Tuning a minibinder against an HxlR-type protein

A tryptophan, large and flat, sits beside leucine and proline on one helix of the binding site. It belongs to the target, an HTH hxlR-type domain-containing protein from Candidatus Marsarchaeota. The binder has 77 residues and three helices. All structures and outcomes here are computed predictions, untested by experiment.

Target sequence: MLRRRRRGGRVECPLQSMIAKVSKKWSLLVLNQIGIHGEANYNKILRELGGISPKSLADTLKELQNMGLIARSVNDRTPLRVRYTLTENGKSLRSAIIPLLEWAAQATHHTECPILDRRPR

Starting binder: SRPRTFNELVAEAKRLSSEIRRKMEEYGLSAAELARAFEVGRRGGDPRAPREIREVGRLFARLKRTLDEHFKAAARQ

Modelled complex:
């Protein structure tokens, strides 16, 4: 068991923590990452969400797909590429919840959070 | 007899989120006070917290319960 929990001296993104508390584990976080990019692959989401395991991400993606919140597409033959996008229901859910949580997280300095939508003006 | 549809999940989440925003505007709550309300609701309430904070906290708790019910793959509760 490692004693060090923080490598590089960075704290966890406060927005990620807040979103995780609103929904079961990773569901809303994964939904949000797909929405930020419009389209995302598995490795991009895995890299951007600190602390999620490959199994948890795979399970969460399957759950969201089964709920009709995301769509999975396979775009090619070789190499196989799987991409995820939000359905209309997924977009509606994200837009109803995430801006509220982003606003609430402003009380913490979260400008370096990889899950914050930093769209220009 | 049937589980809630995806449309019912989205509609409930939209309604709760909109109500939270409306109450925050009505009460003049800041982002920090919303974060406090979330913690109060997560802990099941806090009688020492202001009434406005407890009310918004209850809305967050309902939102969390709604999302948890629909995101669980198997009923273990």

Each step mutates the running best, initially the starting binder, and is compared with it.

1. Problem: Binder Asp68, on helix 3, grazes target Ser23 and Lys24. What does D68Q do? Solution: It comes out behind in the prediction, with no reliable pose. Losing the negative charge near Lys24 may matter.

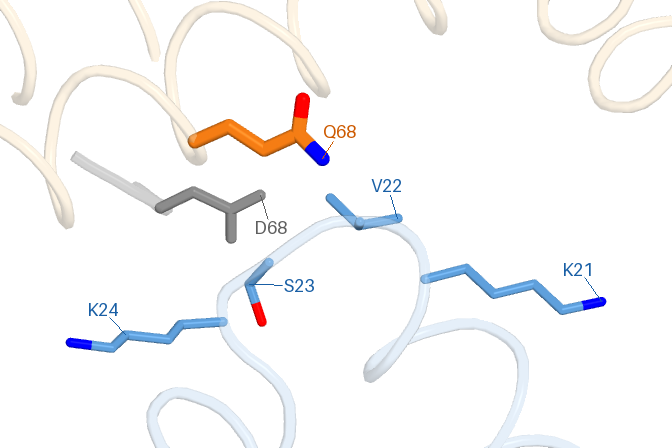
D68Q near target Ser23 and Lys24, with the old side chain gray, the new one orange and target residues blue. Here and below, any dashes link polar atoms that lie close in one sampled model; the discussion ignores those that don't recur across predictions.

2. Problem: Binder Leu34, on helix 2, rests against target Leu100, Trp103 and Ala104. How does L34D fare? Solution: Predicted affinity is about unchanged, so the running best stays. The binder shifts, bringing its Asp34 against target Met18. Helix 1 gains contacts with target Pro99 and Leu100, perhaps offsetting those helix 3 loses.

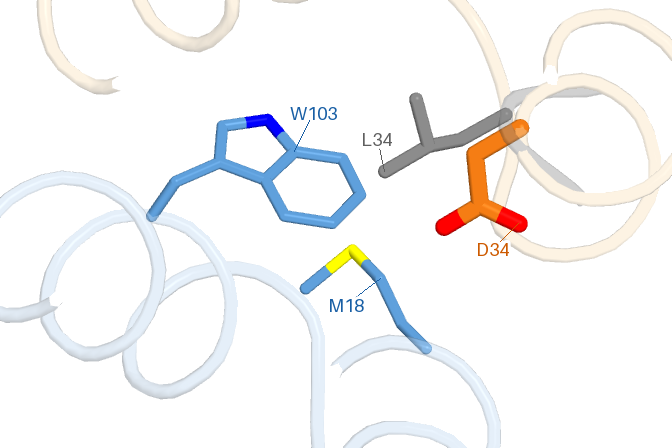
L34D near target Met18 and Trp103, with the old binder laid onto the new pose.

3. Problem: Binder Ile20, on helix 1, meets target Leu100, while Ala35, on helix 2, brushes target Met18 and Ala104. What follows from I20A/A35V? Solution: The pair is expected to reduce affinity, and its placement is uncertain. Alanine may be too short to reach Leu100, but either mutation could be responsible.

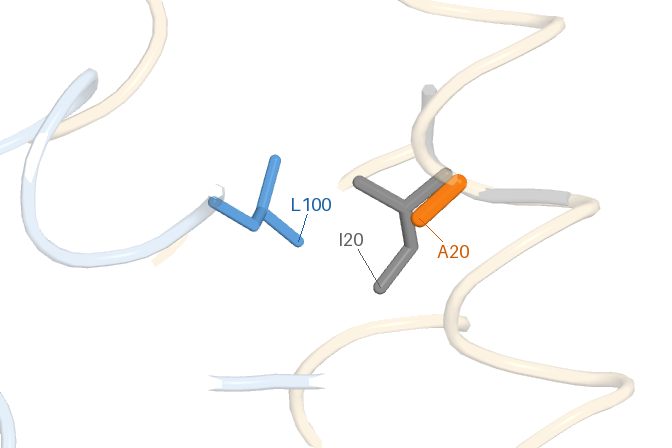
I20A beside target Leu100, overlaid on the earlier pose.

4. Problem: Binder Val10, on helix 1, lies against target Ser92. What happens with V10F? Solution: The variant falls far behind in the prediction. No dependable pose emerges, so crowding by the larger ring is only an inference.

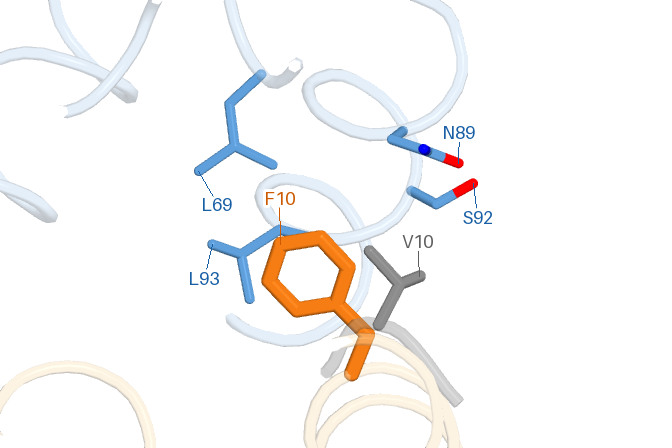
V10F among target Leu69, Asn89, Ser92 and Leu93.

5. Problem: D68E lengthens the binder side chain that skims target Ser23 and Lys24, keeping its charge. What is the effect? Solution: It is expected to reduce affinity, and the model cannot settle on a pose. Since glutamine and glutamate both trail aspartate, short length may matter more than charge alone.

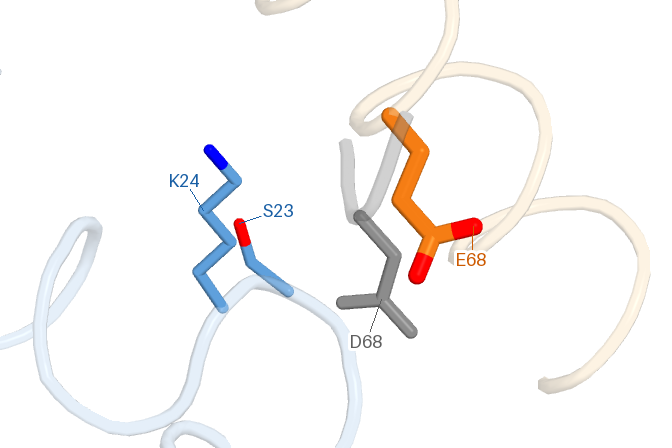
D68E beside target Ser23 and Lys24.

6. Problem: On binder helix 3, His70 contacts target Met67, and Phe71 nestles among target Ser23, Ser27, Leu64 and Met67. How does H70E/F71I compare? Solution: It comes out behind in the prediction, without a trustworthy pose. Isoleucine may fill the ring's space poorly, though the added glutamate could also contribute.

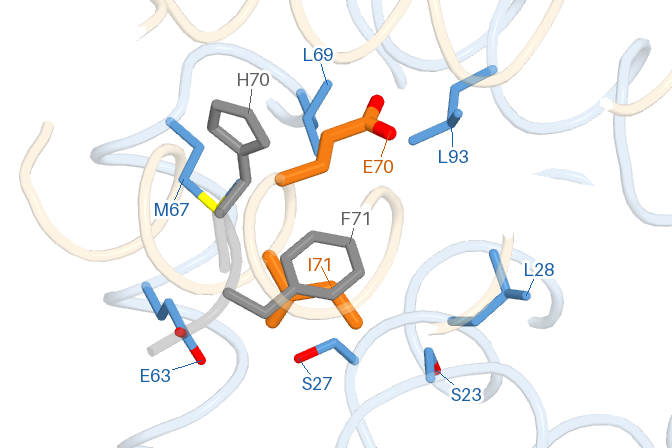
H70E/F71I near target Ser27, Met67 and Leu69, overlaid on the earlier pose.

7. Problem: Binder Ala13, on helix 1, lightly touches target Leu93 and Ile97. What does A13F bring? Solution: Reduced affinity is expected, and the binder's position is unresolved. These hydrophobic neighbors suit phenylalanine chemically but may leave it too little room.

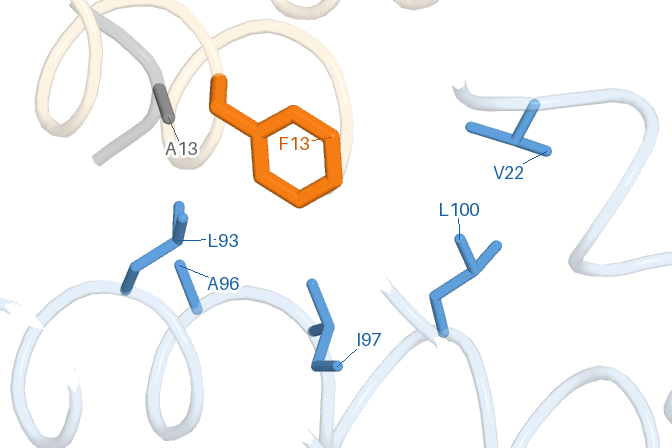
A13F near target Leu93, Ala96 and Ile97.

8. Problem: F71M puts a flexible chain where the binder's ring meets target Ser23, Ser27, Leu64 and Met67. Where does it rank? Solution: It lands behind in the prediction, with no convincing pose. Methionine is also hydrophobic, which suggests that the ring's size and shape count.

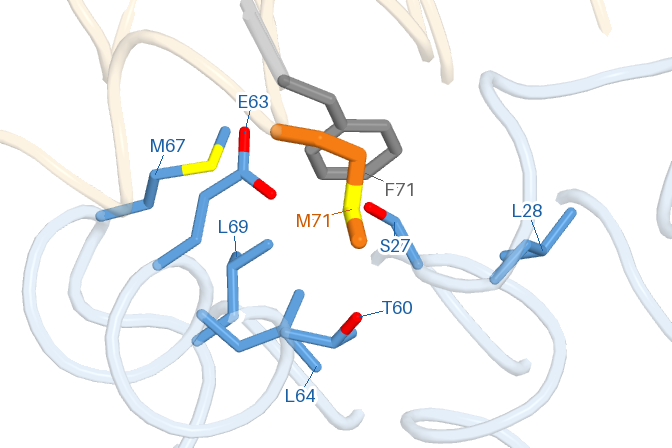
F71M near target Ser27, Leu64 and Met67, overlaid on the earlier pose.

9. Problem: Binder Ser17, on helix 1, hydrogen-bonds to the backbone of target Ala96. What comes of S17L? Solution: It is expected to reduce affinity sharply, and no reliable complex is modelled. Leucine's side chain cannot make that bond and is probably too bulky for so close an approach.

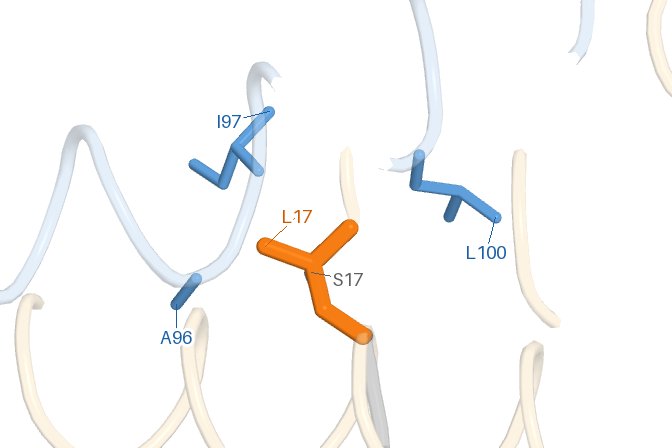
S17L near target Ala96, Ile97 and Leu100, overlaid on the earlier pose.

10. Problem: Binder Val10 contacts target Ser92, and Ser30, in a binder loop, grazes target Trp103. How does V10S/S30M do? Solution: It finishes about level in the prediction and is not kept. Binder Ser10 only brushes target Ser92, Leu93 and Ala96, as Met30 does target Trp103 and Ala107. The pose shifts, and new helix 1 contacts with target Leu100 and Trp103 may balance losses at target Ala104 and Ile97.

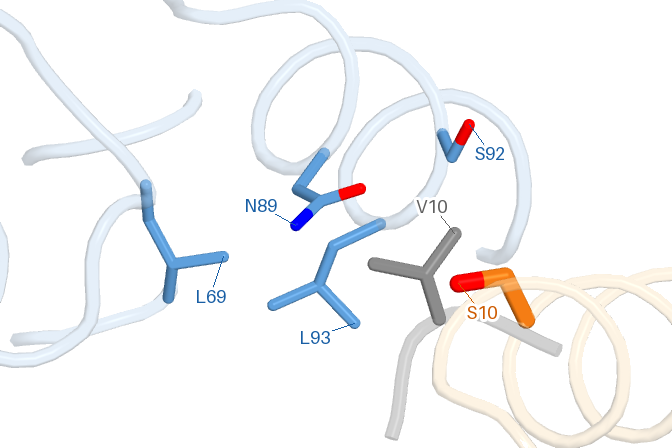
V10S near target Asn89, Ser92 and Leu93.

11. Problem: Binder Lys14, on helix 1, leans on target Ala96, and binder Phe71 occupies the patch around target Leu64 and Met67. What does K14Y/F71D do? Solution: The pair comes out far behind in the prediction and cannot be placed with confidence. A charge in that partly hydrophobic patch is plausibly costly, though tyrosine's share is unknown.

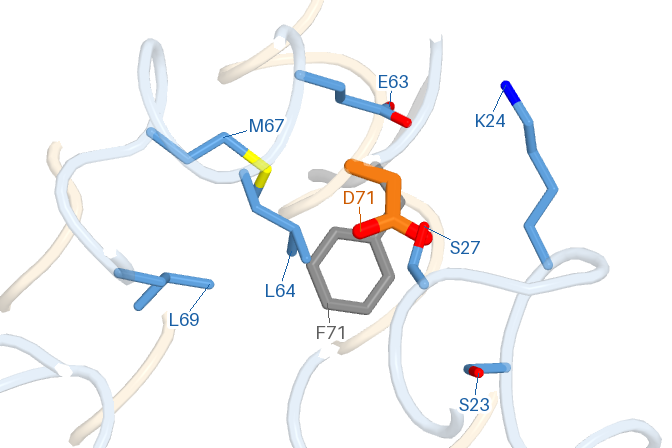
F71D near target Ser27, Leu64 and Met67, overlaid on the earlier pose.

12. Problem: Binder Ala35 just reaches target Met18 and Ala104. What about A35E? Solution: It is expected to enhance affinity and becomes the running best. Glu35 has no persistent partner, so its own contacts do not explain the gain. Elsewhere, binder Leu34 trades target Ala104 for Met18, and binder Phe71 trades target Ser23 for Leu93. Attraction to the target's positive charges may help.

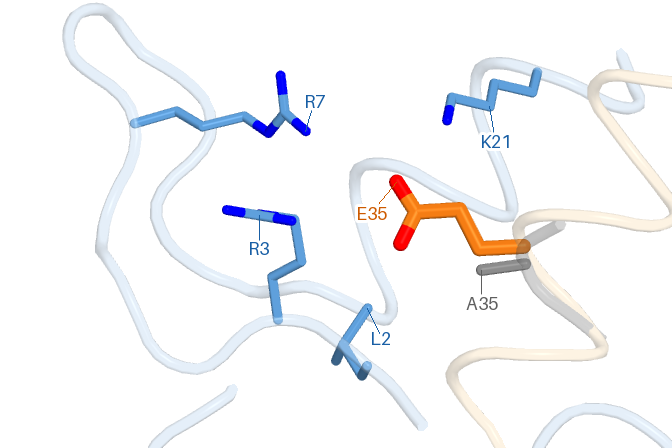
A35E with target Arg3, Arg7 and Lys21, the old binder laid onto the new pose.

13. Problem: Binder Ile20 touches target Leu100, and binder Leu34 now meets target Met18. How does I20F/L34D fare? Solution: The prediction puts it behind. Phe20 reaches target Leu100 and Trp103, but Asp34 holds no steady contact, and binder Glu39 loses its salt bridge to target Lys21. L34D was neutral earlier, which casts suspicion on I20F, although the background has changed.

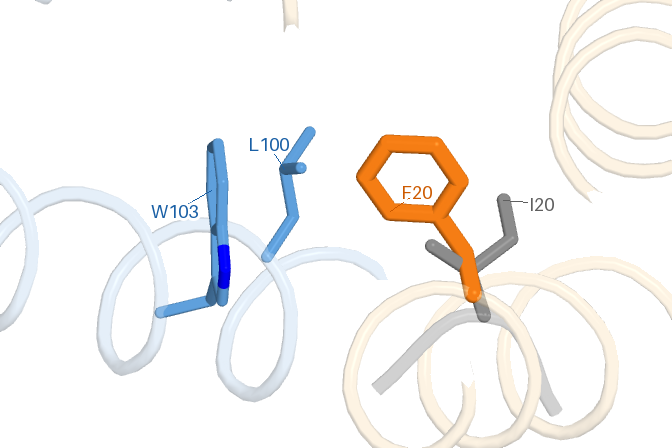
I20F beside target Leu100 and Trp103.

14. Problem: Binder Arg21, on helix 1, lies against target Trp103, and binder Leu34 against target Met18. What results from R21E/L34F? Solution: The pair is expected to reduce affinity. Phe34 spans target Met18, Leu100 and Trp103, while Glu21 merely skims target Pro99. Losing arginine's contact with the tryptophan, or placing an acid near target Glu102, may outweigh the added packing.

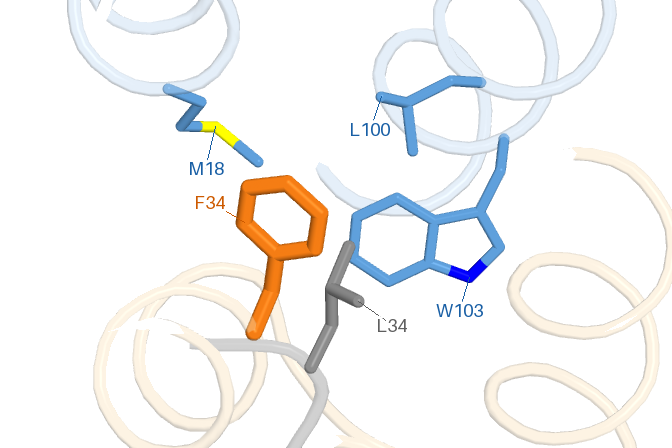
L34F among target Met18, Leu100 and Trp103.

15. Problem: On binder helix 2, Leu34 contacts target Met18, and Phe38 covers target Lys21 and Val22. What does L34V/F38L do? Solution: It comes out far ahead in the prediction and is carried forward with A35E. Val34 meets target Trp103, and Leu38 meets target Met18 and Lys21. Helix 1 gains contacts with target Ser95, Pro99 and Glu102, though binder Glu39 loses its salt bridge. Together, the smaller hydrophobic side chains may let the helices seat more closely.

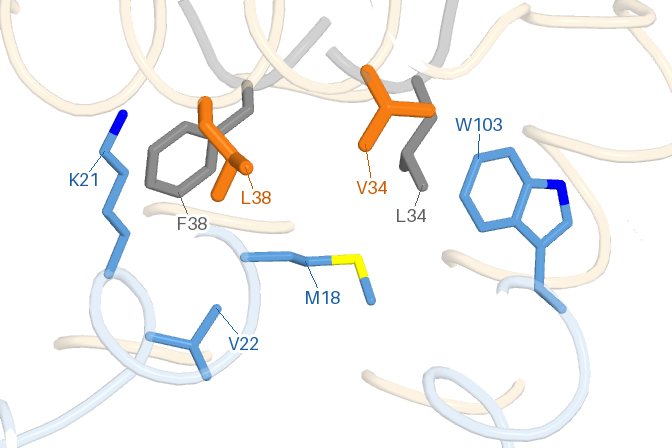
L34V/F38L with target Met18, Lys21, Val22 and Trp103.

16. Problem: Leu29, in a binder loop, grazes target Trp103, and binder His70 rests on target Met67. How does L29F/H70V compare? Solution: It is expected to enhance affinity greatly and becomes the running best. Phe29 still only brushes Trp103, while Val70 packs against target Leu93 and binder Ala74 gains target Leu69. Better hydrophobic packing along helix 3 is a plausible reason, but neither mutation is tested alone.

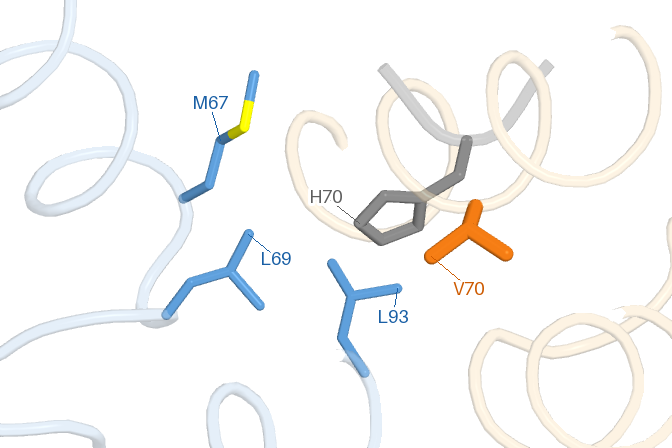
H70V near target Met67, Leu69 and Leu93.

The overall best carries L29F/L34V/A35E/F38L/H70V. It comes out far ahead of the start in the prediction, with a confidently modelled interface.

Final binder: SRPRTFNELVAEAKRLSSEIRRKMEEYGFSAAEVERALEVGRRGGDPRAPREIREVGRLFARLKRTLDEVFKAAARQ

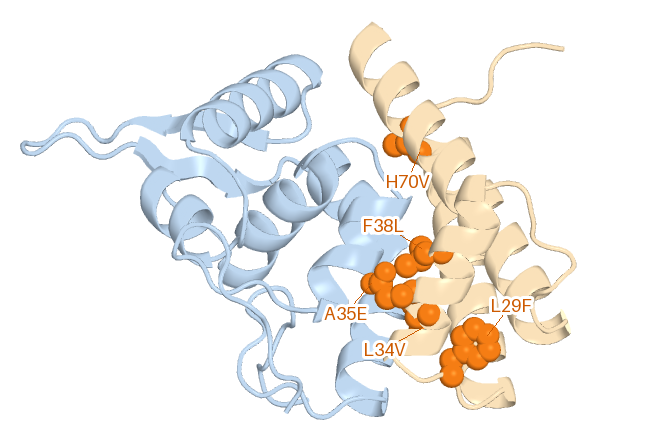
The final complex, with the target pale blue, the binder pale orange and the mutated side chains as orange spheres.

On binder helix 1, the predictions favor compact residues at positions 10, 13 and 17, with Ser17 hydrogen-bonding to the backbone of target Ala96. Further along, hydrophobic Ile20 and Met24 cover target Leu100 and Trp103, while binder Arg21 lies against that tryptophan and forms a salt bridge with target Glu102.

On helix 2, they favor modest aliphatic side chains at positions 34 and 38, around target Met18, and glutamate at 35. In the final model, that glutamate pairs with target Lys21 and hydrogen-bonds to target Ser17.

On helix 3, they favor aspartate at 68 and phenylalanine at 71, whose ring meets target Ser27, Leu28, Met67, Leu69 and Leu93. Binder Phe60, Leu63, Lys64 and Leu67 gather around target Val22, and valine at 70 is favored in combination with phenylalanine at loop position 29. The predictions argue against bulk at binder positions 10, 13 and 17, lengthening residue 68 and giving up the ring at 71.